# Questions at the interface of an antibody and the toxin RjAa17f

A tyrosine on one strand of RjAa17f, a putative beta-neurotoxin from the scorpion Rhopalurus junceus, offers a binder both an aromatic ring and a hydroxyl group. The binder here is an antibody Fv whose heavy chain (HC) and light chain (LC) both reach that residue. All structures and binding outcomes below are computed, and none is measured.

Target sequence: KEGYPMGRNGCKIPCAINDNICKTECQAKWKQSDGYCYSPGMSCYCTNLPEDAEVWDFSNIKCRG

Starting antibody: VH: QITLKESGPTLVKPTQTLTLTCTFSGFSLSTINVMVSWIRQPPGKALEWLASIYWDDDKYNNPSLKSRLTVTKDTSKNQVVLTMTNMDPVDTATYYCARSQEGNRPSSPFDVWGQGTLVTVSS VL: DIQMTQSPSSLSTSVGDRVTITCRASQGIRKVVAWYQQKPGKAPKLLIYAASNLQSGVASRFSGSGSGTDFTFTISSLQPEDVATYFCQQELLFPFTFGQGTKLEIK

Residues are numbered sequentially along each chain, not by an antibody scheme. Antibody residues carry HC or LC, and those without a prefix, like that tyrosine, Y38, are the target's. Each round edits the reference, meaning the best design so far, and is compared with it.

## Round 1

Is predicted binding weaker or stronger with LC V32->Y?

Weaker. The valine in CDR-L1 only grazes target Y36 and Y38, while tyrosine rests against both and hydrogen-bonds to Y36. Elsewhere, HC P106 gains contact with Y4, but HC I32 loses F58 and HC R105 loses its backbone hydrogen bond to Y4. The large ring may win its local contacts at the expense of the heavy chain's fit.

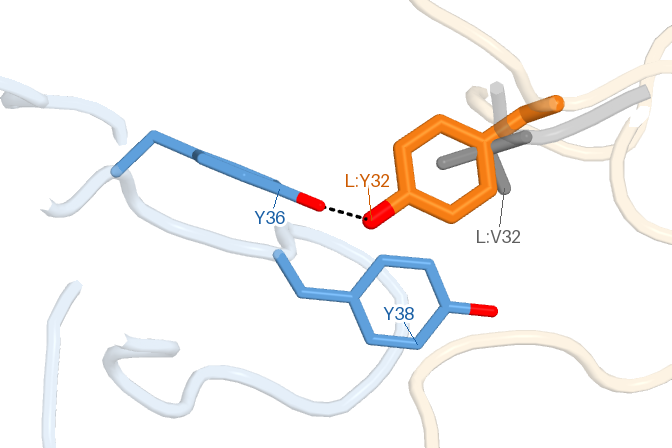
LC V32->Y beside target Y36 and Y38, with the old side chain gray, the new one orange and target residues blue. Dashes in these pictures mark polar contacts in a single prediction; the description keeps to bonds found in a majority of the models.

## Round 2

What's the likely effect of LC R30->G?

Likely a loss in binding. This CDR-L1 arginine forms a salt bridge with target D19 and lies against Y36. Glycine has no side chain for either job, which probably explains the loss, although the variant cannot be placed reliably on the target.

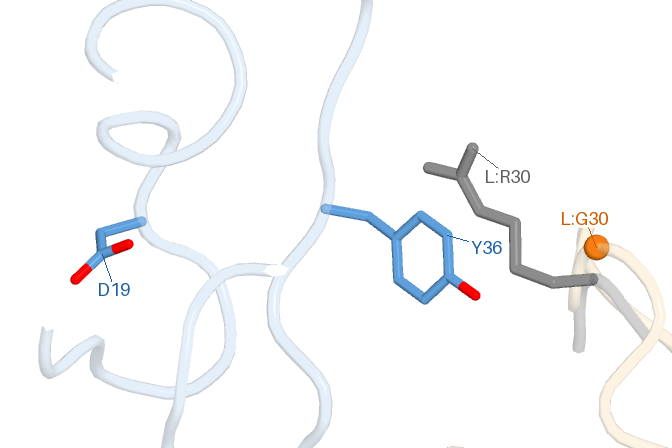
LC R30->G with target D19 and Y36.

## Round 3

Does HC E102->N + HC S108->K + LC R30->Q weaken predicted binding?

Yes, greatly. In the reference, HC E102 in CDR-H3 pairs with target K12, hydrogen-bonds to Y4 and touches Y38, while the backbone of HC S108 bonds to Y38. The edits neutralize the partners of both K12 and D19 and add a long, positive lysine. Lost charge pairing is a plausible cause, but the new pose is uncertain and no single edit can be blamed.

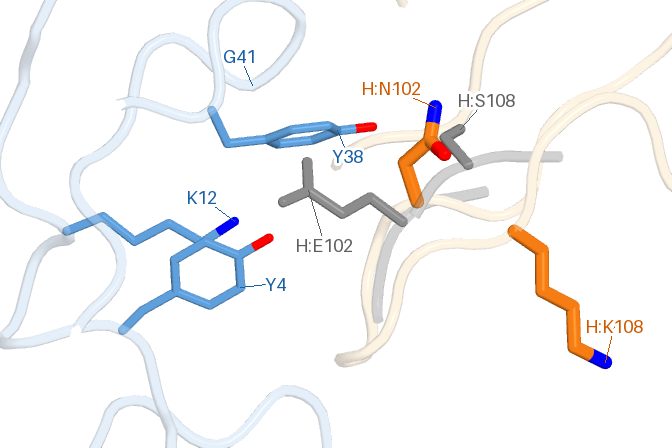
HC E102->N + HC S108->K, laid onto the earlier design's pose, with target Y4, K12, Y38 and G41.

## Round 4

Is HC N104->D + HC S107->Y + LC E91->K expected to enhance or reduce affinity?

It is expected to reduce it sharply. HC N104 sits against target D57 and F58, hydrogen-bonding to D57 and to the F58 backbone, so an aspartate there might be repelled by D57. HC S107 and LC E91 only skim Y38, and their larger replacements could crowd it. With no dependable pose for the variant, both ideas remain guesses.

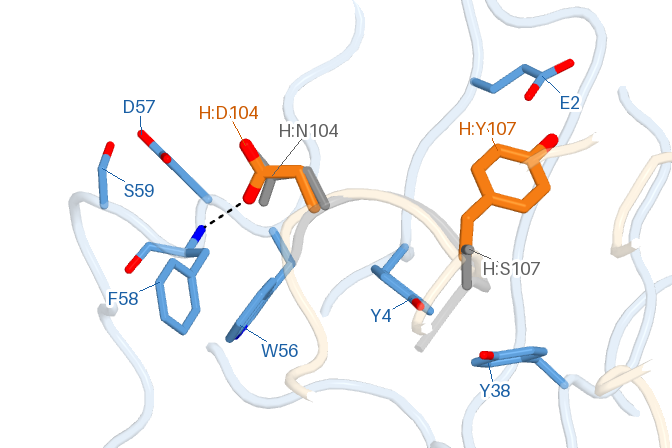
HC N104->D + HC S107->Y amid target residues including Y4, Y38, D57 and F58.

## Round 5

I only have budget for variants predicted to bind better. Does LC V32->H + LC L92->D + LC F94->Y qualify?

It qualifies: predicted binding rises, and this becomes the reference. LC H32 hydrogen-bonds to target Y36 and nestles against Y36 and Y38. In CDR-L3, LC D92 gives up the leucine's contact with those rings, and LC Y94 stays on P40. The salt bridge from HC E102 to K12 is lost.

Histidine makes the same local contacts as the tyrosine of round 1, and its smaller ring may be easier to accommodate. The two accompanying edits could equally be responsible.

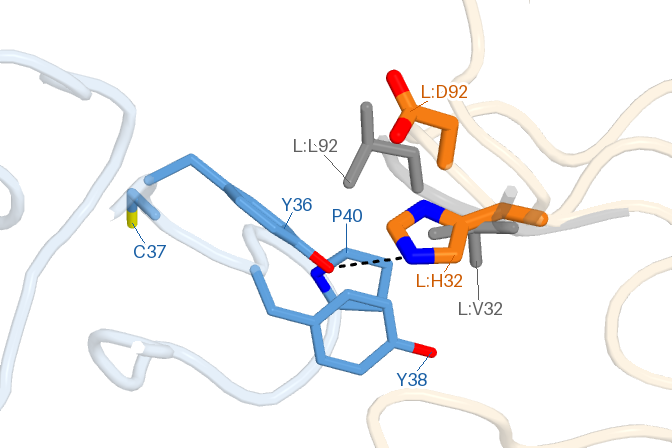
LC L92->D + LC V32->H near target Y36, Y38 and P40.

## Round 6

Weaker or stronger in the prediction: the antibody with HC E102->W + LC R30->I + LC D92->W?

Much weaker. HC W102 loses the glutamate's hydrogen bond to target Y4 and its packing against Y38. LC I30 keeps contact with Y36 but cannot pair with D19. New contacts appear, including LC W92 against Y36 and a hydrogen bond from HC N33 to K12, but they apparently cannot replace the lost polar interactions.

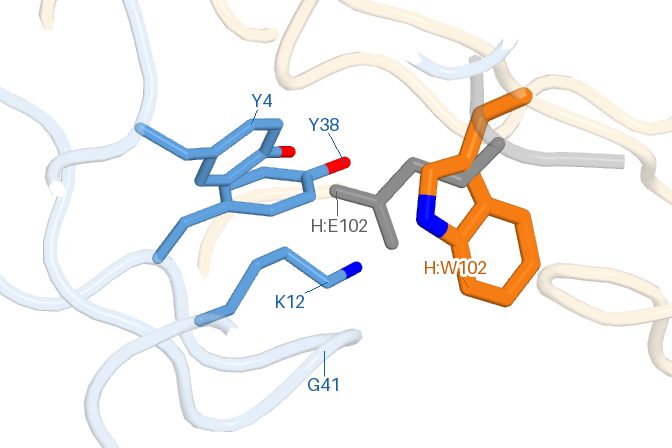
HC E102->W with target Y4, K12, Y38 and G41.

## Round 7

What is HC Y54->S + HC S108->G + LC R30->S likely to do?

It likely causes a large loss in binding. All three side chains shrink. HC S108 has little target contact in this reference, but HC Y54 in CDR-H2 hydrogen-bonds to the P40 backbone, and LC R30 reaches D19 and Y36. Serines are probably too short to stand in for them, though the variant's position on the target is unresolved.

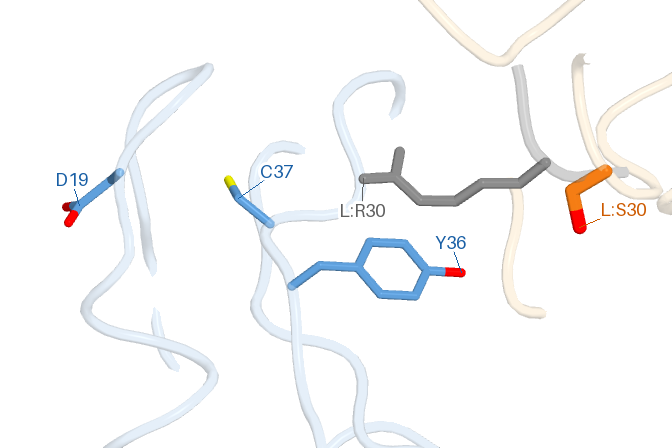
LC R30->S with target D19, Y36 and C37.

## Round 8

Does HC N33->D + LC L93->N + LC F96->S weaken binding?

No, predicted binding looks unaffected, and the reference stays. HC D33 in CDR-H1 turns a faint contact with target K12 into a salt bridge. LC N93 stays peripheral, and LC S96 loses the phenylalanine's hold on P40.

Nearby, HC E102 regains K12, and the heavy chain picks up packing against W56 and F58. However, HC E102 lets go of Y4 and Y38, and HC N104 loses its hydrogen bond to D57. Gains and losses seem to cancel.

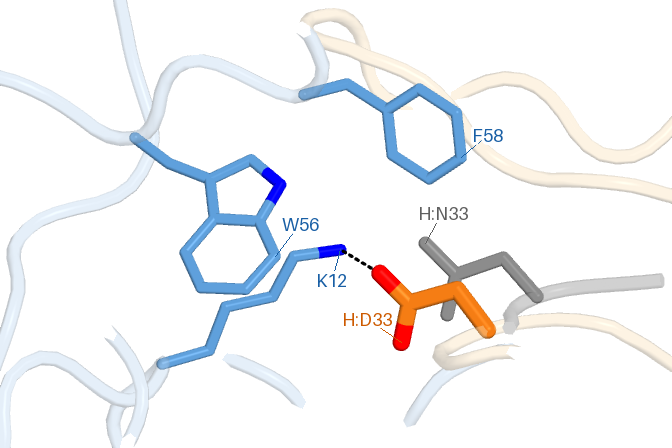
HC N33->D with target K12, W56 and F58.

## Round 9

Should HC I32->Y + HC R105->I + HC P106->M be affinity-enhancing or affinity-reducing?

It is expected to be strongly reducing. In the reference, HC I32 leans on target F58 and I61, the HC R105 backbone bonds to Y4, and HC P106 fits against Y38 and Y45. Losing the rigid proline may loosen CDR-H3, and tyrosine may be too bulky at HC 32. No trustworthy pose emerges to separate these possibilities.

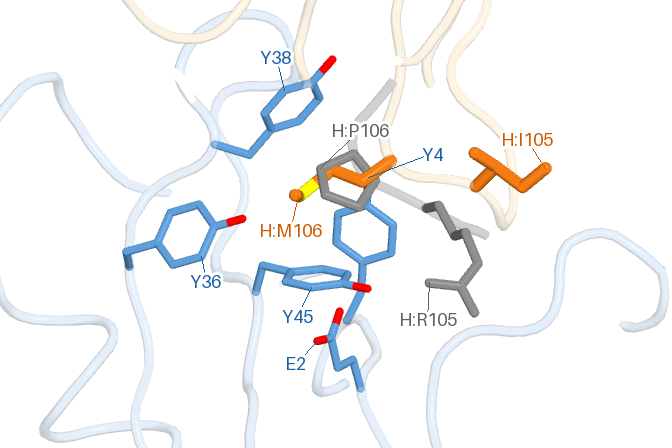
HC P106->M + HC R105->I near target Y4, Y36, Y38 and Y45.

## Round 10

If only predicted improvements fit my budget, does HC S108->T qualify?

It doesn't: computed binding is about flat, so the edit is not kept. Where serine hardly reaches target Y38, threonine hydrogen-bonds to it through both backbone and side chain. Such bonds replace bonds to water, which may be why they bring no clear gain.

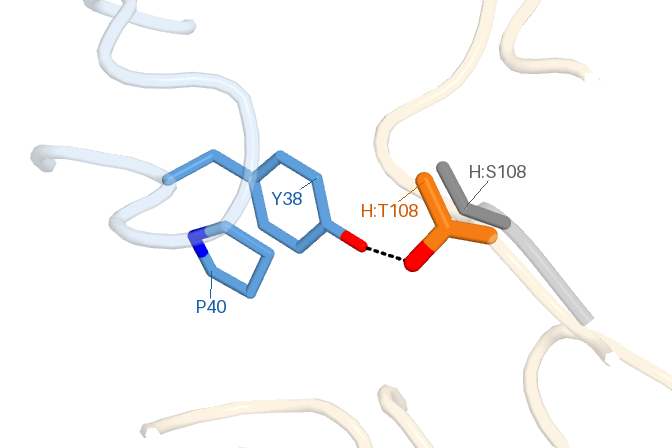
HC S108->T with target Y38 and P40.

## Round 11

Does the antibody with HC S108->L come out weaker or stronger?

Stronger in the prediction, and the leucine joins the reference. Like threonine, it makes a backbone hydrogen bond to target Y38, but its side chain also packs against Y38 and P40. Comparing these two single edits suggests that the benefit comes from covering the nonpolar faces of the two rings.

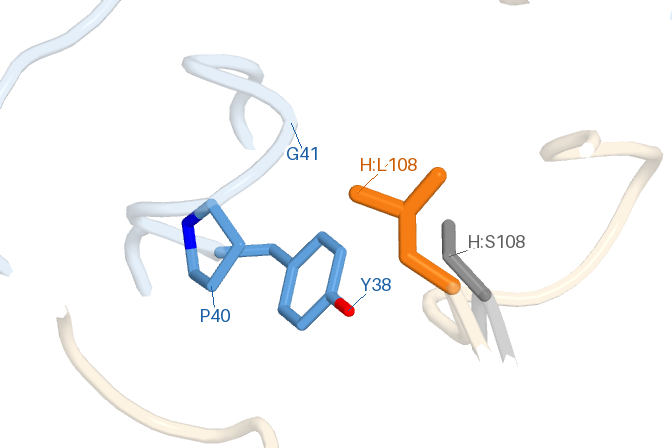
HC S108->L with target Y38, P40 and G41.

## Round 12

What's the likely effect of LC R30->D?

Likely a drop in binding. The salt bridge to target D19 disappears, contact with Y36 fades, and HC N104 loses its packing against F58. Aspartate is short and has the same charge as D19, so it appears unsuited to both of the arginine's roles.

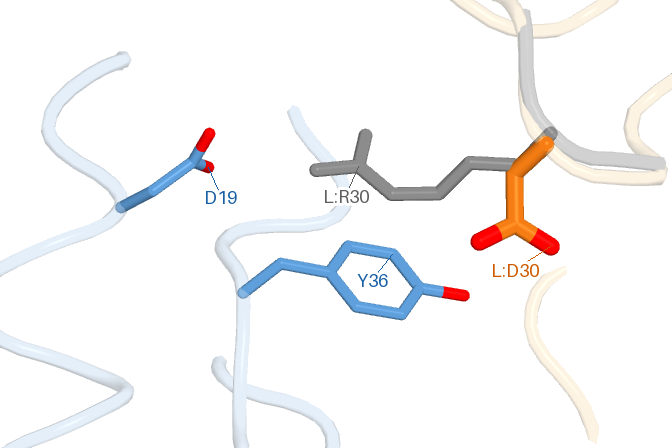
LC R30->D with target D19 and Y36.

## Round 13

Does HC Y54->W + HC L108->S + LC H32->Y weaken modelled binding?

Yes, by a wide margin. HC W54 loses the hydrogen bond to the target's P40 backbone. HC S108 bonds to Y38 but lacks the leucine's packing, and LC Y32 holds Y36 but no longer Y38. Hydrogen bonds from HC R105 to Y4 and from LC E91 to Y38 also vanish. Rounds 1 and 11 cast suspicion on the tyrosine and the serine, leaving the tryptophan's share unknown.

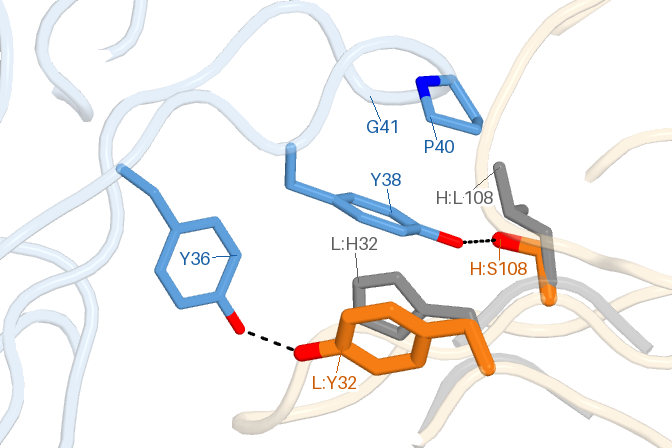
HC L108->S + LC H32->Y with target Y36, Y38, P40 and G41.

## Round 14

Is HC N33->D + HC Y54->W + HC R105->I expected to enhance or reduce affinity?

It is expected to enhance it, and all three edits enter the reference. HC D33 forms a salt bridge with target K12, and HC W54 trades the bond to P40 for packing against G41, where the lack of a side chain can let a flat ring approach. HC I105 keeps the bond to Y4, which needs only its backbone.

Packing grows at W56, F58 and Y4 through HC I32, HC Q101 and HC E102. Meanwhile HC N104 loses its D57 bond and F58 packing, and HC L108 loses its backbone bond to Y38. Each edit appears earlier in a flat or losing combination, so a group's result is a poor verdict on its members.

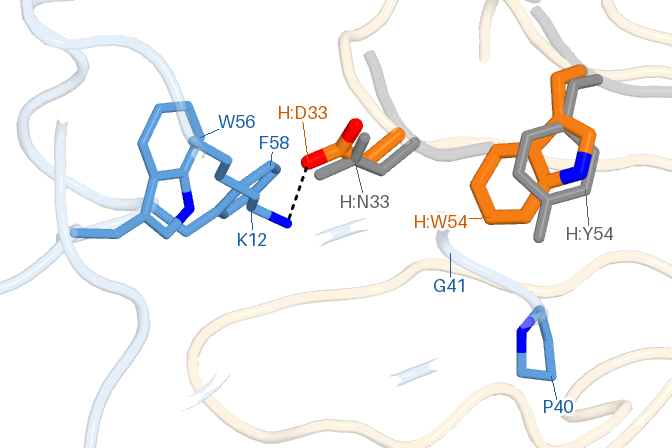
HC Y54->W + HC N33->D with target K12, P40, G41, W56 and F58.

## Round 15

My budget covers only expected gains in binding. Does LC L93->G make the cut?

It doesn't: predicted binding is about level, and the leucine stays. It merely brushes target S39 and P40, and glycine still brushes P40, so this side chain seems to contribute little.

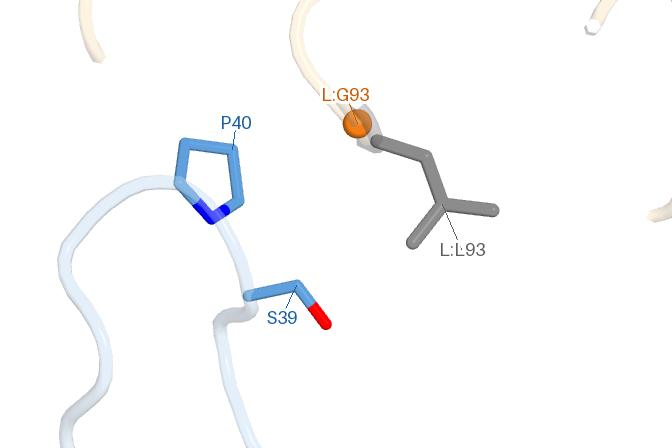
LC L93->G with target S39 and P40.

## Round 16

Is computed binding weaker or stronger with HC T31->F + LC R30->F + LC F96->E?

Weaker. HC T31 scarcely meets target F58, and phenylalanine there finds no lasting contact. LC F30 lies against Y36 but forfeits the D19 salt bridge, while LC E96 leaves P40. HC L108 regains its backbone bond to Y38, but LC E91 loses its own, and HC P106 slips off Y4. The lost charge pair and proline contact are plausible causes.

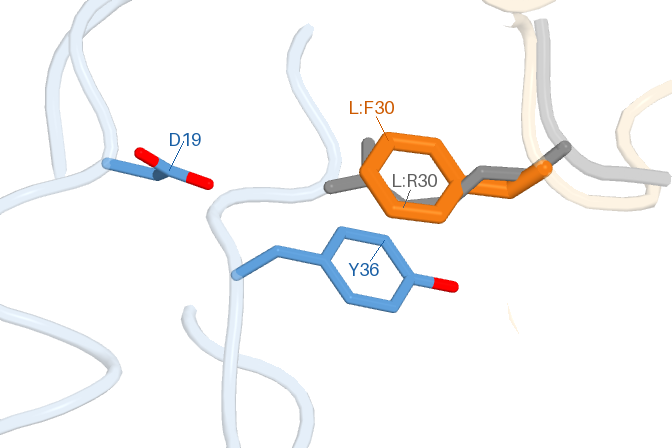
LC R30->F with target D19 and Y36.

## Which design comes out on top?

The design from round 14 does, and it is predicted to bind far better than the start, with a confidently modelled interface. It carries HC N33->D + HC Y54->W + HC R105->I + HC S108->L + LC V32->H + LC L92->D + LC F94->Y.

Final antibody: VH: QITLKESGPTLVKPTQTLTLTCTFSGFSLSTIDVMVSWIRQPPGKALEWLASIWWDDDKYNNPSLKSRLTVTKDTSKNQVVLTMTNMDPVDTATYYCARSQEGNIPSLPFDVWGQGTLVTVSS VL: DIQMTQSPSSLSTSVGDRVTITCRASQGIRKHVAWYQQKPGKAPKLLIYAASNLQSGVASRFSGSGSGTDFTFTISSLQPEDVATYFCQQEDLYPFTFGQGTKLEIK

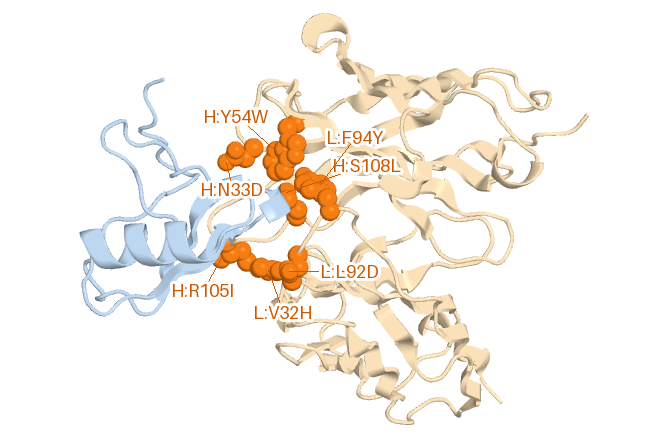
The whole final complex, with the target pale blue, the antibody pale orange and side chains that differ from the start as orange spheres.

## What does this target want from a binder?

The predictions favor snug packing around target Y36, Y38 and P40. The clearest case is a nonpolar leucine at HC 108, the only gain traced to a single edit. Around it, HC P106 meets Y4, Y38 and Y45, LC H32 engages Y36 and Y38, aromatic rings at LC 94 and LC 96 cover P40, and HC W54 lies against G41.

They also favor complementary charges beside that patch: arginine at LC 30 for target D19, and acidic residues at HC 33 and HC 102 for K12. The arginine is supported by single edits, the acids only by combinations. HC I32, HC Q101 and HC N104 extend the interface along the target loop from W56 to F58.

The predictions argue against replacing LC R30, placing tyrosine at LC 32, or settling for a small polar side chain at HC 108. Changes to HC E102, HC N104 or HC P106 also call for caution, though these fare badly only in company with other edits and are never tested alone.